User: The target is the protein GrpE from Oscillospiraceae.

Target sequence: MTAPQTEQEEAVNETPDAADEMRAQLEALKKENEELSDRLYRTAAEFDNYKKRTAKEKQELSSFAKGVCIKEMLTASDNFERALGVPCKDEEFKKGMEMIFNQLCEAFSRVGVKEIEALGNPFDPNFHHAIKQVEDESFGENIVCEVLQKGYELDGHVIRHAMVVVANP

Starting minibinder: MDDIFEFFSEEELEILRVIEFLQKLMQRLQKLISKARKSGNDKESAKYLSKPLKSLKRVFPILVNYFFSLNDEDDQ

Backbone model:
């Protein structure tokens, strides 16, 4: 490659193609950086929306999971109470059973498990399950007149419906 | 008791406390059943304790699944 003998500013211009290419590369990188930045912001916004949605879903799952867990623990309590009704010769064994049962009952109380008030109240299918219906003029319309099995709730969620007799449905 | 509280949310800590409580409760119950079997006394009462033990055991997978759902990355 032979350089022209004349020292023209144009000979410098033959090499300025490298400078022009570098400027074009810088413009392309700047554009790419802007595009990546925009993509990052969109991704961050999408992630934040996902986090909000998942937090709500986890809260709903938490309330349901608590209900299922307490229902199984109430079943354990019912079965334990049945075992306590069996005659027992060993007083230390009996005391051990009573201690475990009391610990379970105390845990329910601390968690806030509450009996559903049904007797004398209007029948509400969200809280009560009607087993029988009677007609009795001494009661108002659609009133729970007897509780056959207690129901329980936690934090407004029904664990077990009260099993009731409804008057004048 | 409080050594790991900085790494978990309050809800996660509550679940871990319930798991620990159930484990201790079940251990005491299993010990009672074993004692009745060894002595030969109150074997019938001990048989009736298998149902409560089974019910308590069912709670564990529910709590464990719930704990992992709080920490789960959906794209795993």
């Amino acid at each position: 490659m032979t350089a022209p003998q004349t020292e023209q500013e144009e000979a410098v211009n033959e090499t300025p193609d490298a400078a022009d290419e570098m400027r074009a590369q810088l413009e392309a990188l700047k554009k790419e950086n802007e595009e990546l930045s925009d993509r990052l912001y969109r991704t961050a916004a999408e992630f934040d929306n996902y986090k909000k949605r998942t937090a709500k879903e986890k809260q709903e799952l938490s309330s349901f999971a608590k209900g299922v867990c307490i229902k199984e623990m109430l079943t354990a309590s019912d079965n334990f109470e049945r075992a306590l009704g069996v005659p027992c010769k060993d007083e230390e064994f009996k005391k051990g059973m009573e201690m475990i049962f009391n610990q379970l009952c105390e845990a329910f109380s601390r968690v806030g498990v509450k009996e559903i008030e049904a007797l004398g109240n209007p029948f509400d299918p969200n809280f009560h399950h009607a087993i029988k219906q009677v007609e009795d003029e001494s009661f108002g319309e659609n009133i729970v007149c007897e509780v056959l099995q207690k129901g329980y709730e936690l934090d407004g969620h029904v664990i077990r419906h009260a099993m009731v007799v409804v008057a004048n449905p | 008791m409080d050594d790991i509280f900085e790494f978990f949310s309050e809800e996660e800590l509550e679940i871990l406390r319930v798991i620990e409580f159930l484990q201790k409760l079940m251990q005491r119950l299993q010990k009672l059943i074993s004692k009745a079997r060894k002595s030969g006394n109150d074997k019938e009462s001990a048989k009736y304790l298998s149902k409560p033990l089974k019910s308590l055991k069912r709670v564990f997978p529910i709590l464990v699944n719930y704990f992992f759902s709080l920490n789960d990355e959906d794209d795993q």

All structures and outcomes here come from computational prediction, not laboratory measurement.

What happens when the binder's glutamate 14 goes to tyrosine, aspartate 42 to asparagine and proline 52 to isoleucine?

Reply: Glu14 has no steady contact, Asp42 lies against the target's Cys88–Asp90 loop and Phe93, and Pro52 touches target Asn79 and Phe80. The mutant is predicted to stabilize the complex and becomes the current lead. Tyr14 reaches target Val111, Asn42 hydrogen-bonds to Asp90, and Ile52 adds Ala76. Removing repulsion between the aspartates and a proline from a helix could both help, though their effects cannot be separated.

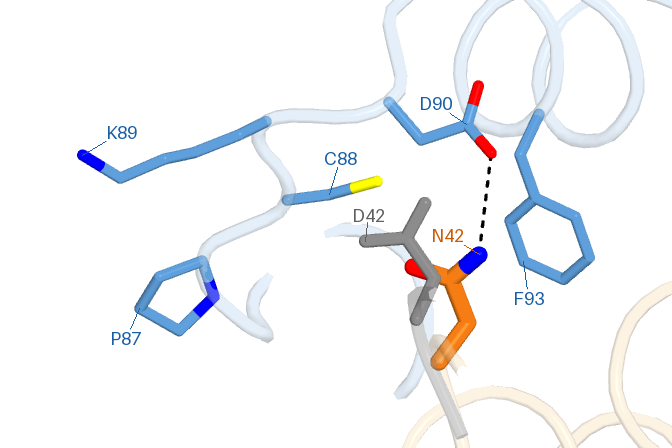
Aspartate 42 to asparagine near target Cys88, Lys89, Asp90 and Phe93, with the old side chain gray, the new orange and the target blue. In every panel, a dashed line is a polar contact in that particular model; the description keeps to bonds found in a majority of the models.

User: From there, what about arginine 28 to leucine and asparagine 42 to phenylalanine?

Reply: Arg28 rests on target Ile100 and hydrogen-bonds to Gln103, while Asn42 meets Asp90 and Phe93. The predicted effect is strongly negative, with no reliable binding arrangement. Neither new side chain can make those hydrogen bonds, which may explain it.

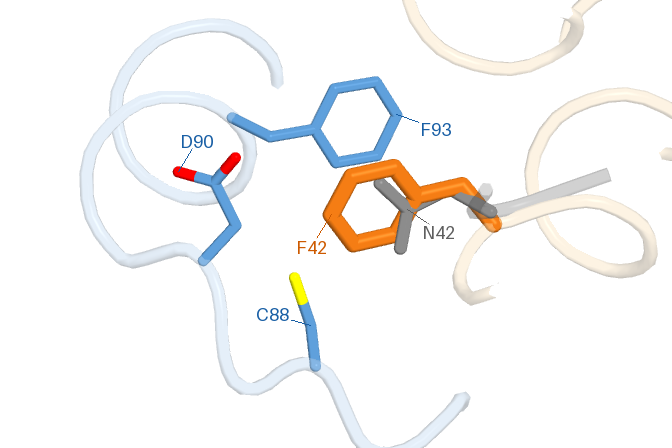
Asparagine 42 to phenylalanine near target Cys88, Asp90 and Phe93.

User: And arginine 58 to tyrosine with glutamate 73 to aspartate?

Reply: Both form salt bridges, Arg58 with target Glu72 and Glu73 with target Lys58. The modelled interaction gets much weaker. Tyr58 lies against target Val68 and Glu72, and Asp73 only grazes Tyr50. Losing the bridges is the likely cost.

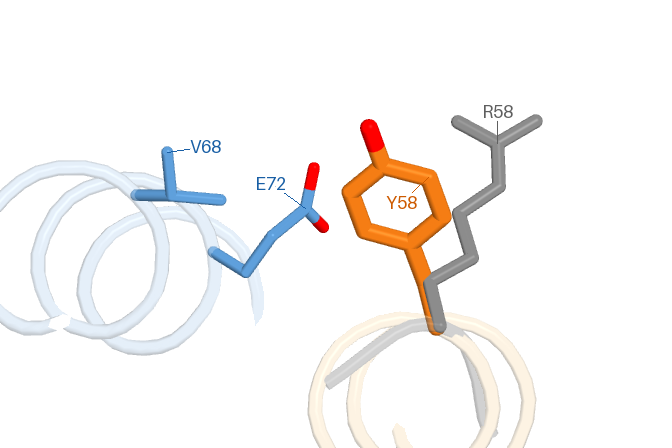
Arginine 58 to tyrosine near target Val68 and Glu72.

User: How about leucine 25 to glutamate, glutamate 44 to tyrosine and arginine 58 to glutamine?

Reply: Leu25 sits against target Ile100, Gln103 and Leu104, Glu44 touches Val86, and Arg58 pairs with Glu72. This mutant scores far below the current lead, and its placement is uncertain. Plausibly, Glu25 brings charge into a greasy patch while Gln58 gives up the charge pairing.

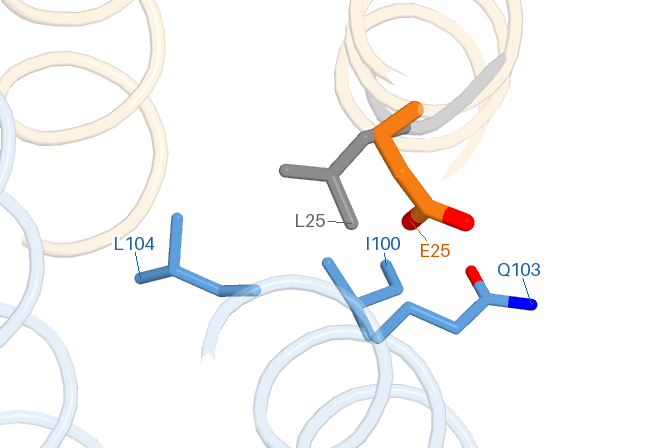
Leucine 25 to glutamate, overlaid on the earlier pose by target Ile100, Gln103 and Leu104.

User: What do leucine 22 to lysine and tyrosine 66 to phenylalanine do?

Reply: Leu22 touches target Met73, and Tyr66 contacts target Ala65 and hydrogen-bonds to Ser62. The pair is expected to hurt badly, leaving no dependable pose. A charge beside the target's methionine may be unwelcome. Phe66 also lacks the hydroxyl, but this mutant cannot show whether that matters.

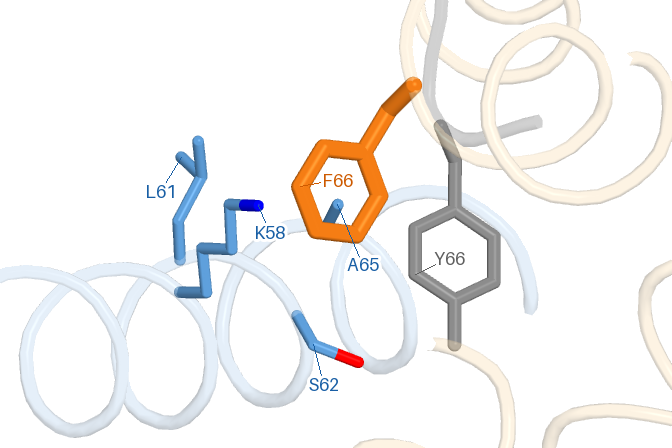
Tyrosine 66 to phenylalanine near target Leu61, Ser62 and Ala65.

User: Suppose asparagine 42 goes to alanine and aspartate 72 to serine?

Reply: Asn42 bonds to target Asp90 and touches Phe93, whereas Asp72 only brushes target Lys58. These swaps are predicted to destabilize the complex severely, and no trustworthy pose emerges. Alanine's inability to keep the Asp90 bond is a plausible cause.

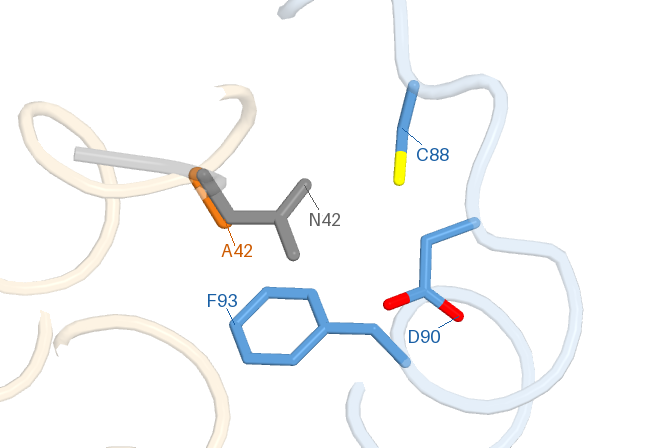
Asparagine 42 to alanine, overlaid on the earlier pose by target Asp90 and Phe93.

User: What of valine 18 to glycine, isoleucine 52 to lysine and leucine 63 to methionine?

Reply: Val18 skims target Arg110 and Val111, Ile52 covers Ala76, Asn79 and Phe80, and Leu63 meets Cys69. The modelled interaction weakens sharply, with no convincing docked structure. Glycine may loosen its helix, and lysine probably suits the surface around Phe80 poorly.

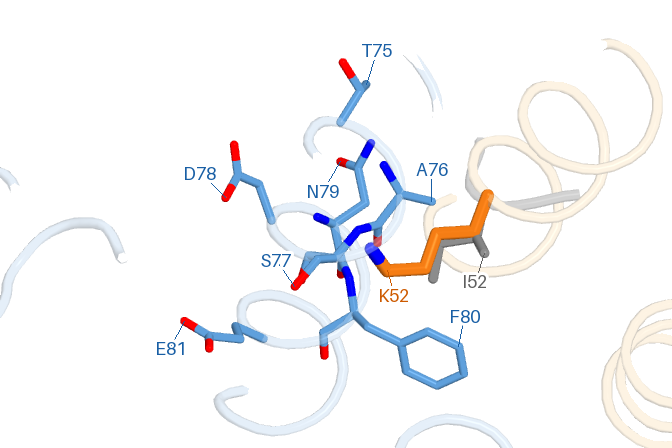
Isoleucine 52 to lysine, overlaid on the earlier pose by target Ala76, Asn79 and Phe80.

User: And serine 45 to methionine with leucine 56 to lysine?

Reply: Ser45 hydrogen-bonds to the backbone of target Ala83 and touches Met97. Leu56 lightly contacts target Met73, Ala76 and Leu104. The mutant scores far below the current lead and cannot be placed reliably. Methionine may crowd a small space, and lysine would put charge among nonpolar neighbours.

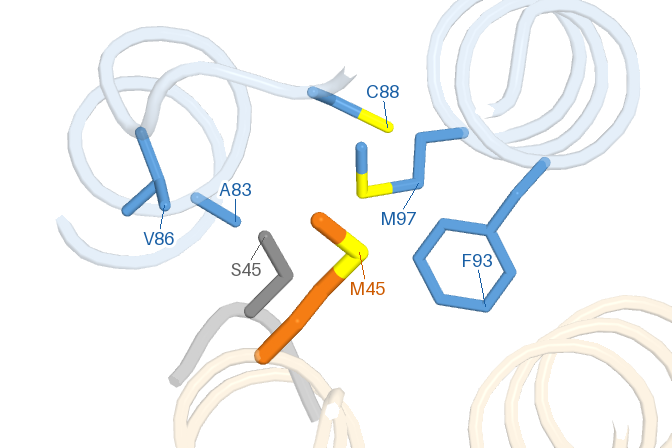
Serine 45 to methionine, overlaid on the earlier pose by target Ala83, Phe93 and Met97.

User: How do tyrosine 14 to glutamate, arginine 58 to histidine and tyrosine 66 to lysine fare?

Reply: Tyr14 touches target Val111, Arg58 bridges to Glu72, and Tyr66 meets Ser62 and Ala65. The predicted effect is heavily negative. The binder shifts, Glu14 has no stable partner, His58 touches target Glu72 without a salt bridge, and Lys66 lies against Leu61 and Phe64. The missing bridge is again a suspect.

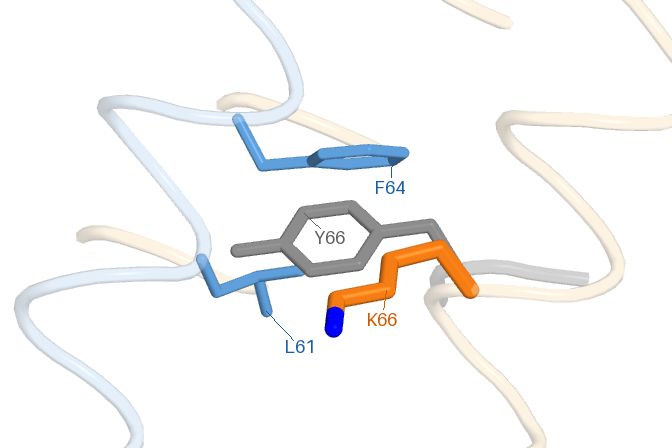
Tyrosine 66 to lysine near target Leu61 and Phe64.

User: What about lysine 57 to glutamine, tyrosine 66 to leucine and glutamate 73 to methionine?

Reply: Lys57 has no lasting contact, Tyr66 bonds to target Ser62 and touches Ala65, and Glu73 pairs with target Lys58. The modelled interaction gets stronger, making this the current lead. Gln57 stays free of the target, Leu66 fits against its Leu61, Ser62 and Ala65, and binder Met73 lies along its Glu57 and Lys58. Binder Asp74 now bridges to that lysine. Nonpolar packing and the replacement bridge may outweigh the lost bonds, so the tyrosine hydroxyl looks dispensable.

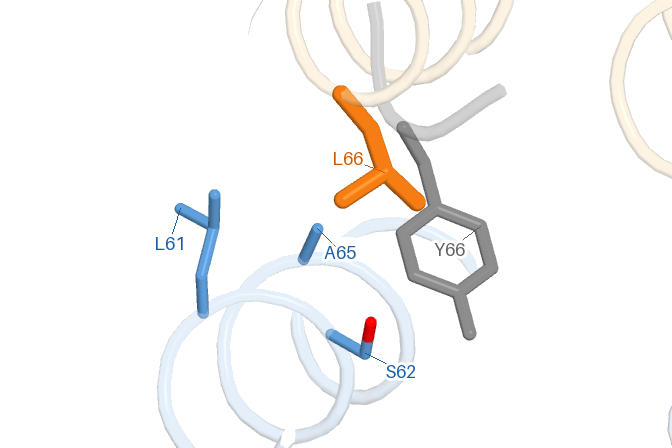
Tyrosine 66 to leucine near target Leu61, Ser62 and Ala65.

User: And phenylalanine 21 to tryptophan with serine 45 to alanine?

Reply: Phe21 touches target Gln103, Ala107 and Arg110. Ser45 bonds to the target's Ala83 backbone and meets Phe93 and Met97. The pair is expected to help and is carried forward as the current lead. Trp21 contacts target Met73, Leu104 and Ala107, while Ala45 only grazes its neighbours. Binder Leu56 and Val59 also settle against target Met73, suggesting a better filled hydrophobic patch, though alanine's preference for helices could contribute too.

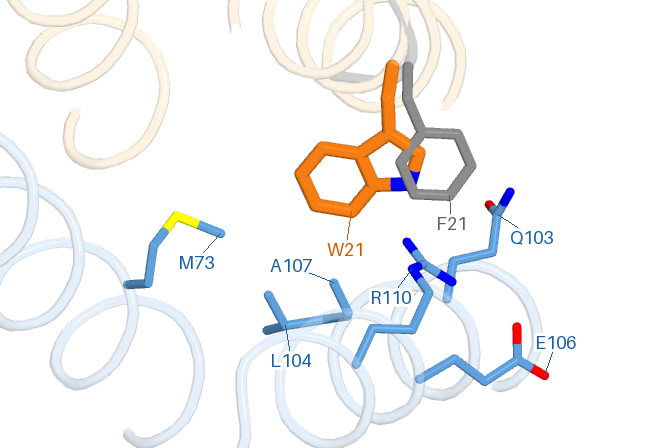
Phenylalanine 21 to tryptophan near target Met73, Leu104, Ala107 and Arg110.

User: What follows from lysine 35 to arginine, leucine 56 to tyrosine and aspartate 74 to asparagine?

Reply: Lys35 has no steady partner, Leu56 touches target Met73, and Asp74 pairs with target Lys58. The mutant scores far below the current lead. Arg35 gains salt bridges to target Asp90 and Glu92, Tyr56 still touches Met73, and Asn74 only hydrogen-bonds to Lys58. However, binder Leu25 loses target Ile100 and binder Leu49 loses Phe80, so the bulky tyrosine may be prying the core apart.

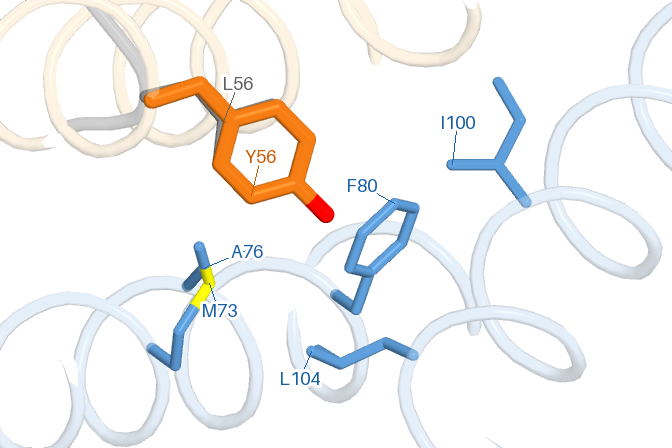
Leucine 56 to tyrosine near target Met73, Phe80, Ile100 and Leu104.

User: How about isoleucine 15 to alanine and leucine 25 to asparagine?

Reply: Ile15 makes no consistent target contact, while Leu25 rests on target Ile100 and Gln103. The swaps are predicted to destabilize the complex greatly, leaving the pose unresolved. As with glutamate, a polar group at 25 probably suits Ile100 poorly.

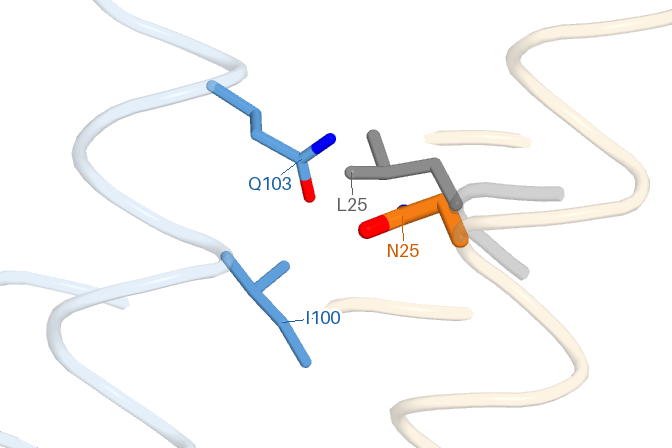
Leucine 25 to asparagine, overlaid on the earlier pose by target Ile100 and Gln103.

User: And asparagine 42 to glutamine with glutamate 44 to methionine?

Reply: Asn42 contacts target Asp90 and Phe93, and Glu44 touches Val86. The predicted effect is negative. Met44 keeps target Val86 and Gln42 keeps Phe93, but the Asp90 hydrogen bond disappears. Glutamine's extra carbon may misplace the amide.

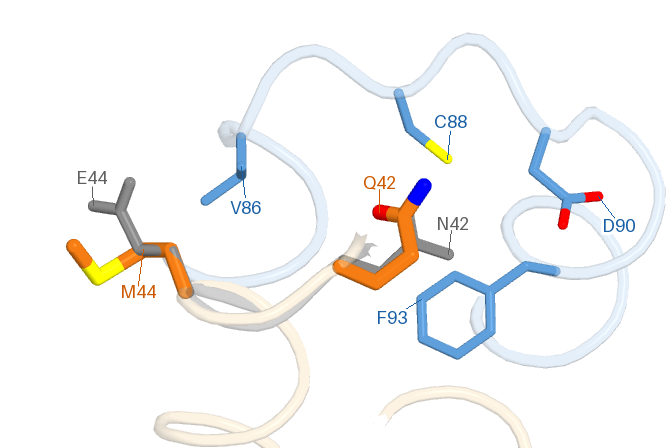
Asparagine 42 to glutamine and glutamate 44 to methionine near target Val86, Asp90 and Phe93.

User: What about glutamate 11 to proline, leucine 63 to alanine and leucine 66 to methionine?

Reply: Glu11 hydrogen-bonds to target Ser62, Leu63 touches Cys69, and Leu66 covers Leu61, Ser62 and Ala65. The modelled interaction becomes far weaker. Pro11 meets target Lys58 instead, Ala63 has no steady contact, and Met66 keeps Leu61 and Ala65. Letting go of Ser62 and Cys69 probably loosens this end of the interface.

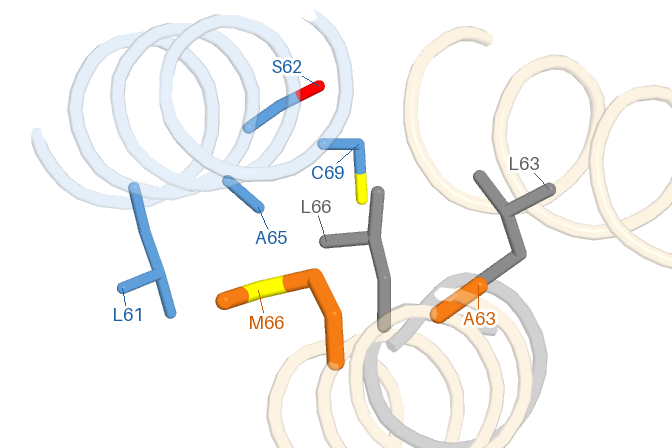
Leucine 66 to methionine and leucine 63 to alanine near target Leu61, Ser62, Ala65 and Cys69.

User: Suppose glutamate 44 goes to arginine, tyrosine 48 to phenylalanine and leucine 63 to isoleucine?

Reply: Glu44 touches target Val86, Tyr48 spans Arg82, Ala83 and Val86, and Leu63 meets Cys69. The combination is expected to hurt considerably. Phe48 loses target Val86, but the swapped positions otherwise keep their partners, so the contacts do not explain so large a drop.

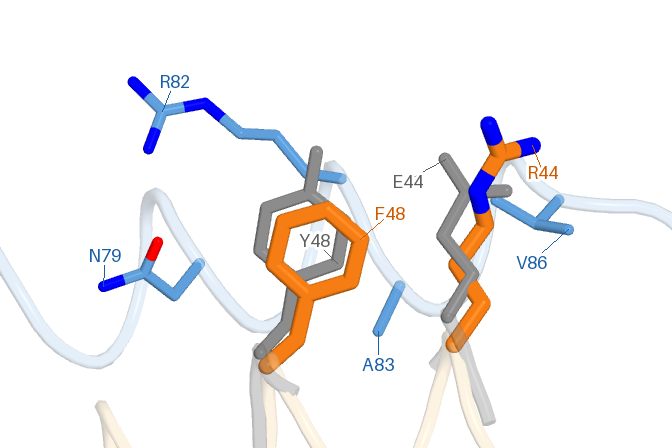
Tyrosine 48 to phenylalanine and glutamate 44 to arginine near target Arg82, Ala83 and Val86.

User: And leucine 29 to aspartate, alanine 36 to glycine and methionine 73 to glutamate?

Reply: Leu29 touches target Ile100, Ala36 meets Phe93, and the binder's Met73 lies along target Lys58. This mutant scores far below the current lead, with no credible pose. Earlier leads tolerate Glu73, so a buried charge at 29 or a helix loosened by glycine seems the likelier cause.

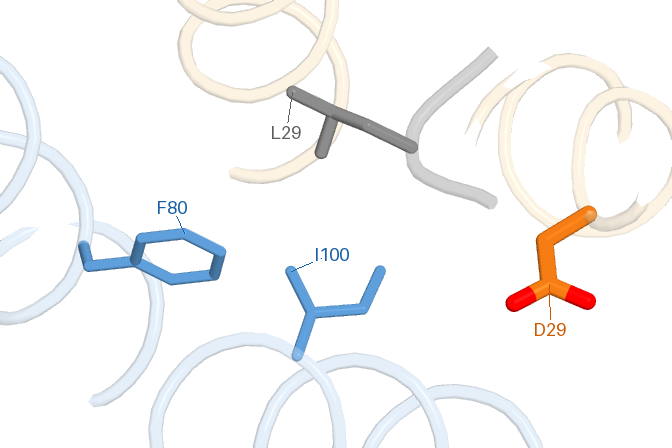
Leucine 29 to aspartate, overlaid on the earlier pose by target Phe80 and Ile100.

User: Which design is best overall, and what does this target want?

Reply: The best is the lead that introduces Trp21 and Ala45, also carrying Tyr14, Asn42, Ile52, Gln57, Leu66 and Met73. It scores far above the starting binder, with a confidently predicted interface.

Final sequence: MDDIFEFFSEEELYILRVIEWLQKLMQRLQKLISKARKSGNNKEAAKYLSKILKSLQRVFPILVNLFFSLNDMDDQ

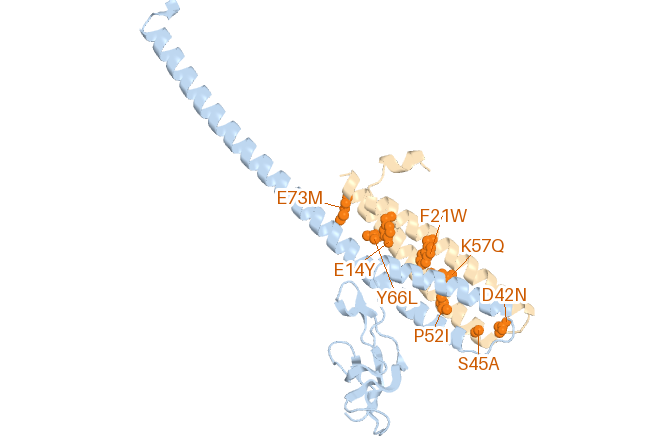
The final complex, with the target pale blue, the binder pale orange and side chains that differ from the start as orange spheres.

Swaps always come in groups, so preferences at single positions are inferences. The predictions favor a hydrophobic core, with the binder's Leu25, Leu29, Leu32, Leu49 and Ile52 covering the target's Phe80, Phe93, Met97 and Ile100. They favor tryptophan at 21 and leucine at 56 against target Met73, a small residue at 45, and leucines at 63 and 66 along the target helix from Leu61 to Cys69.

Around that core, they favor well-placed polar groups: binder Asn42 for target Asp90, Arg28 for Gln103, Glu11 for Ser62, Arg58 for Glu72, and an acidic side chain such as Asp74 for Lys58. They argue against charged or polar residues in the core, extra bulk at 45 or 56, glycine within helices, and giving up the arginine at binder position 58.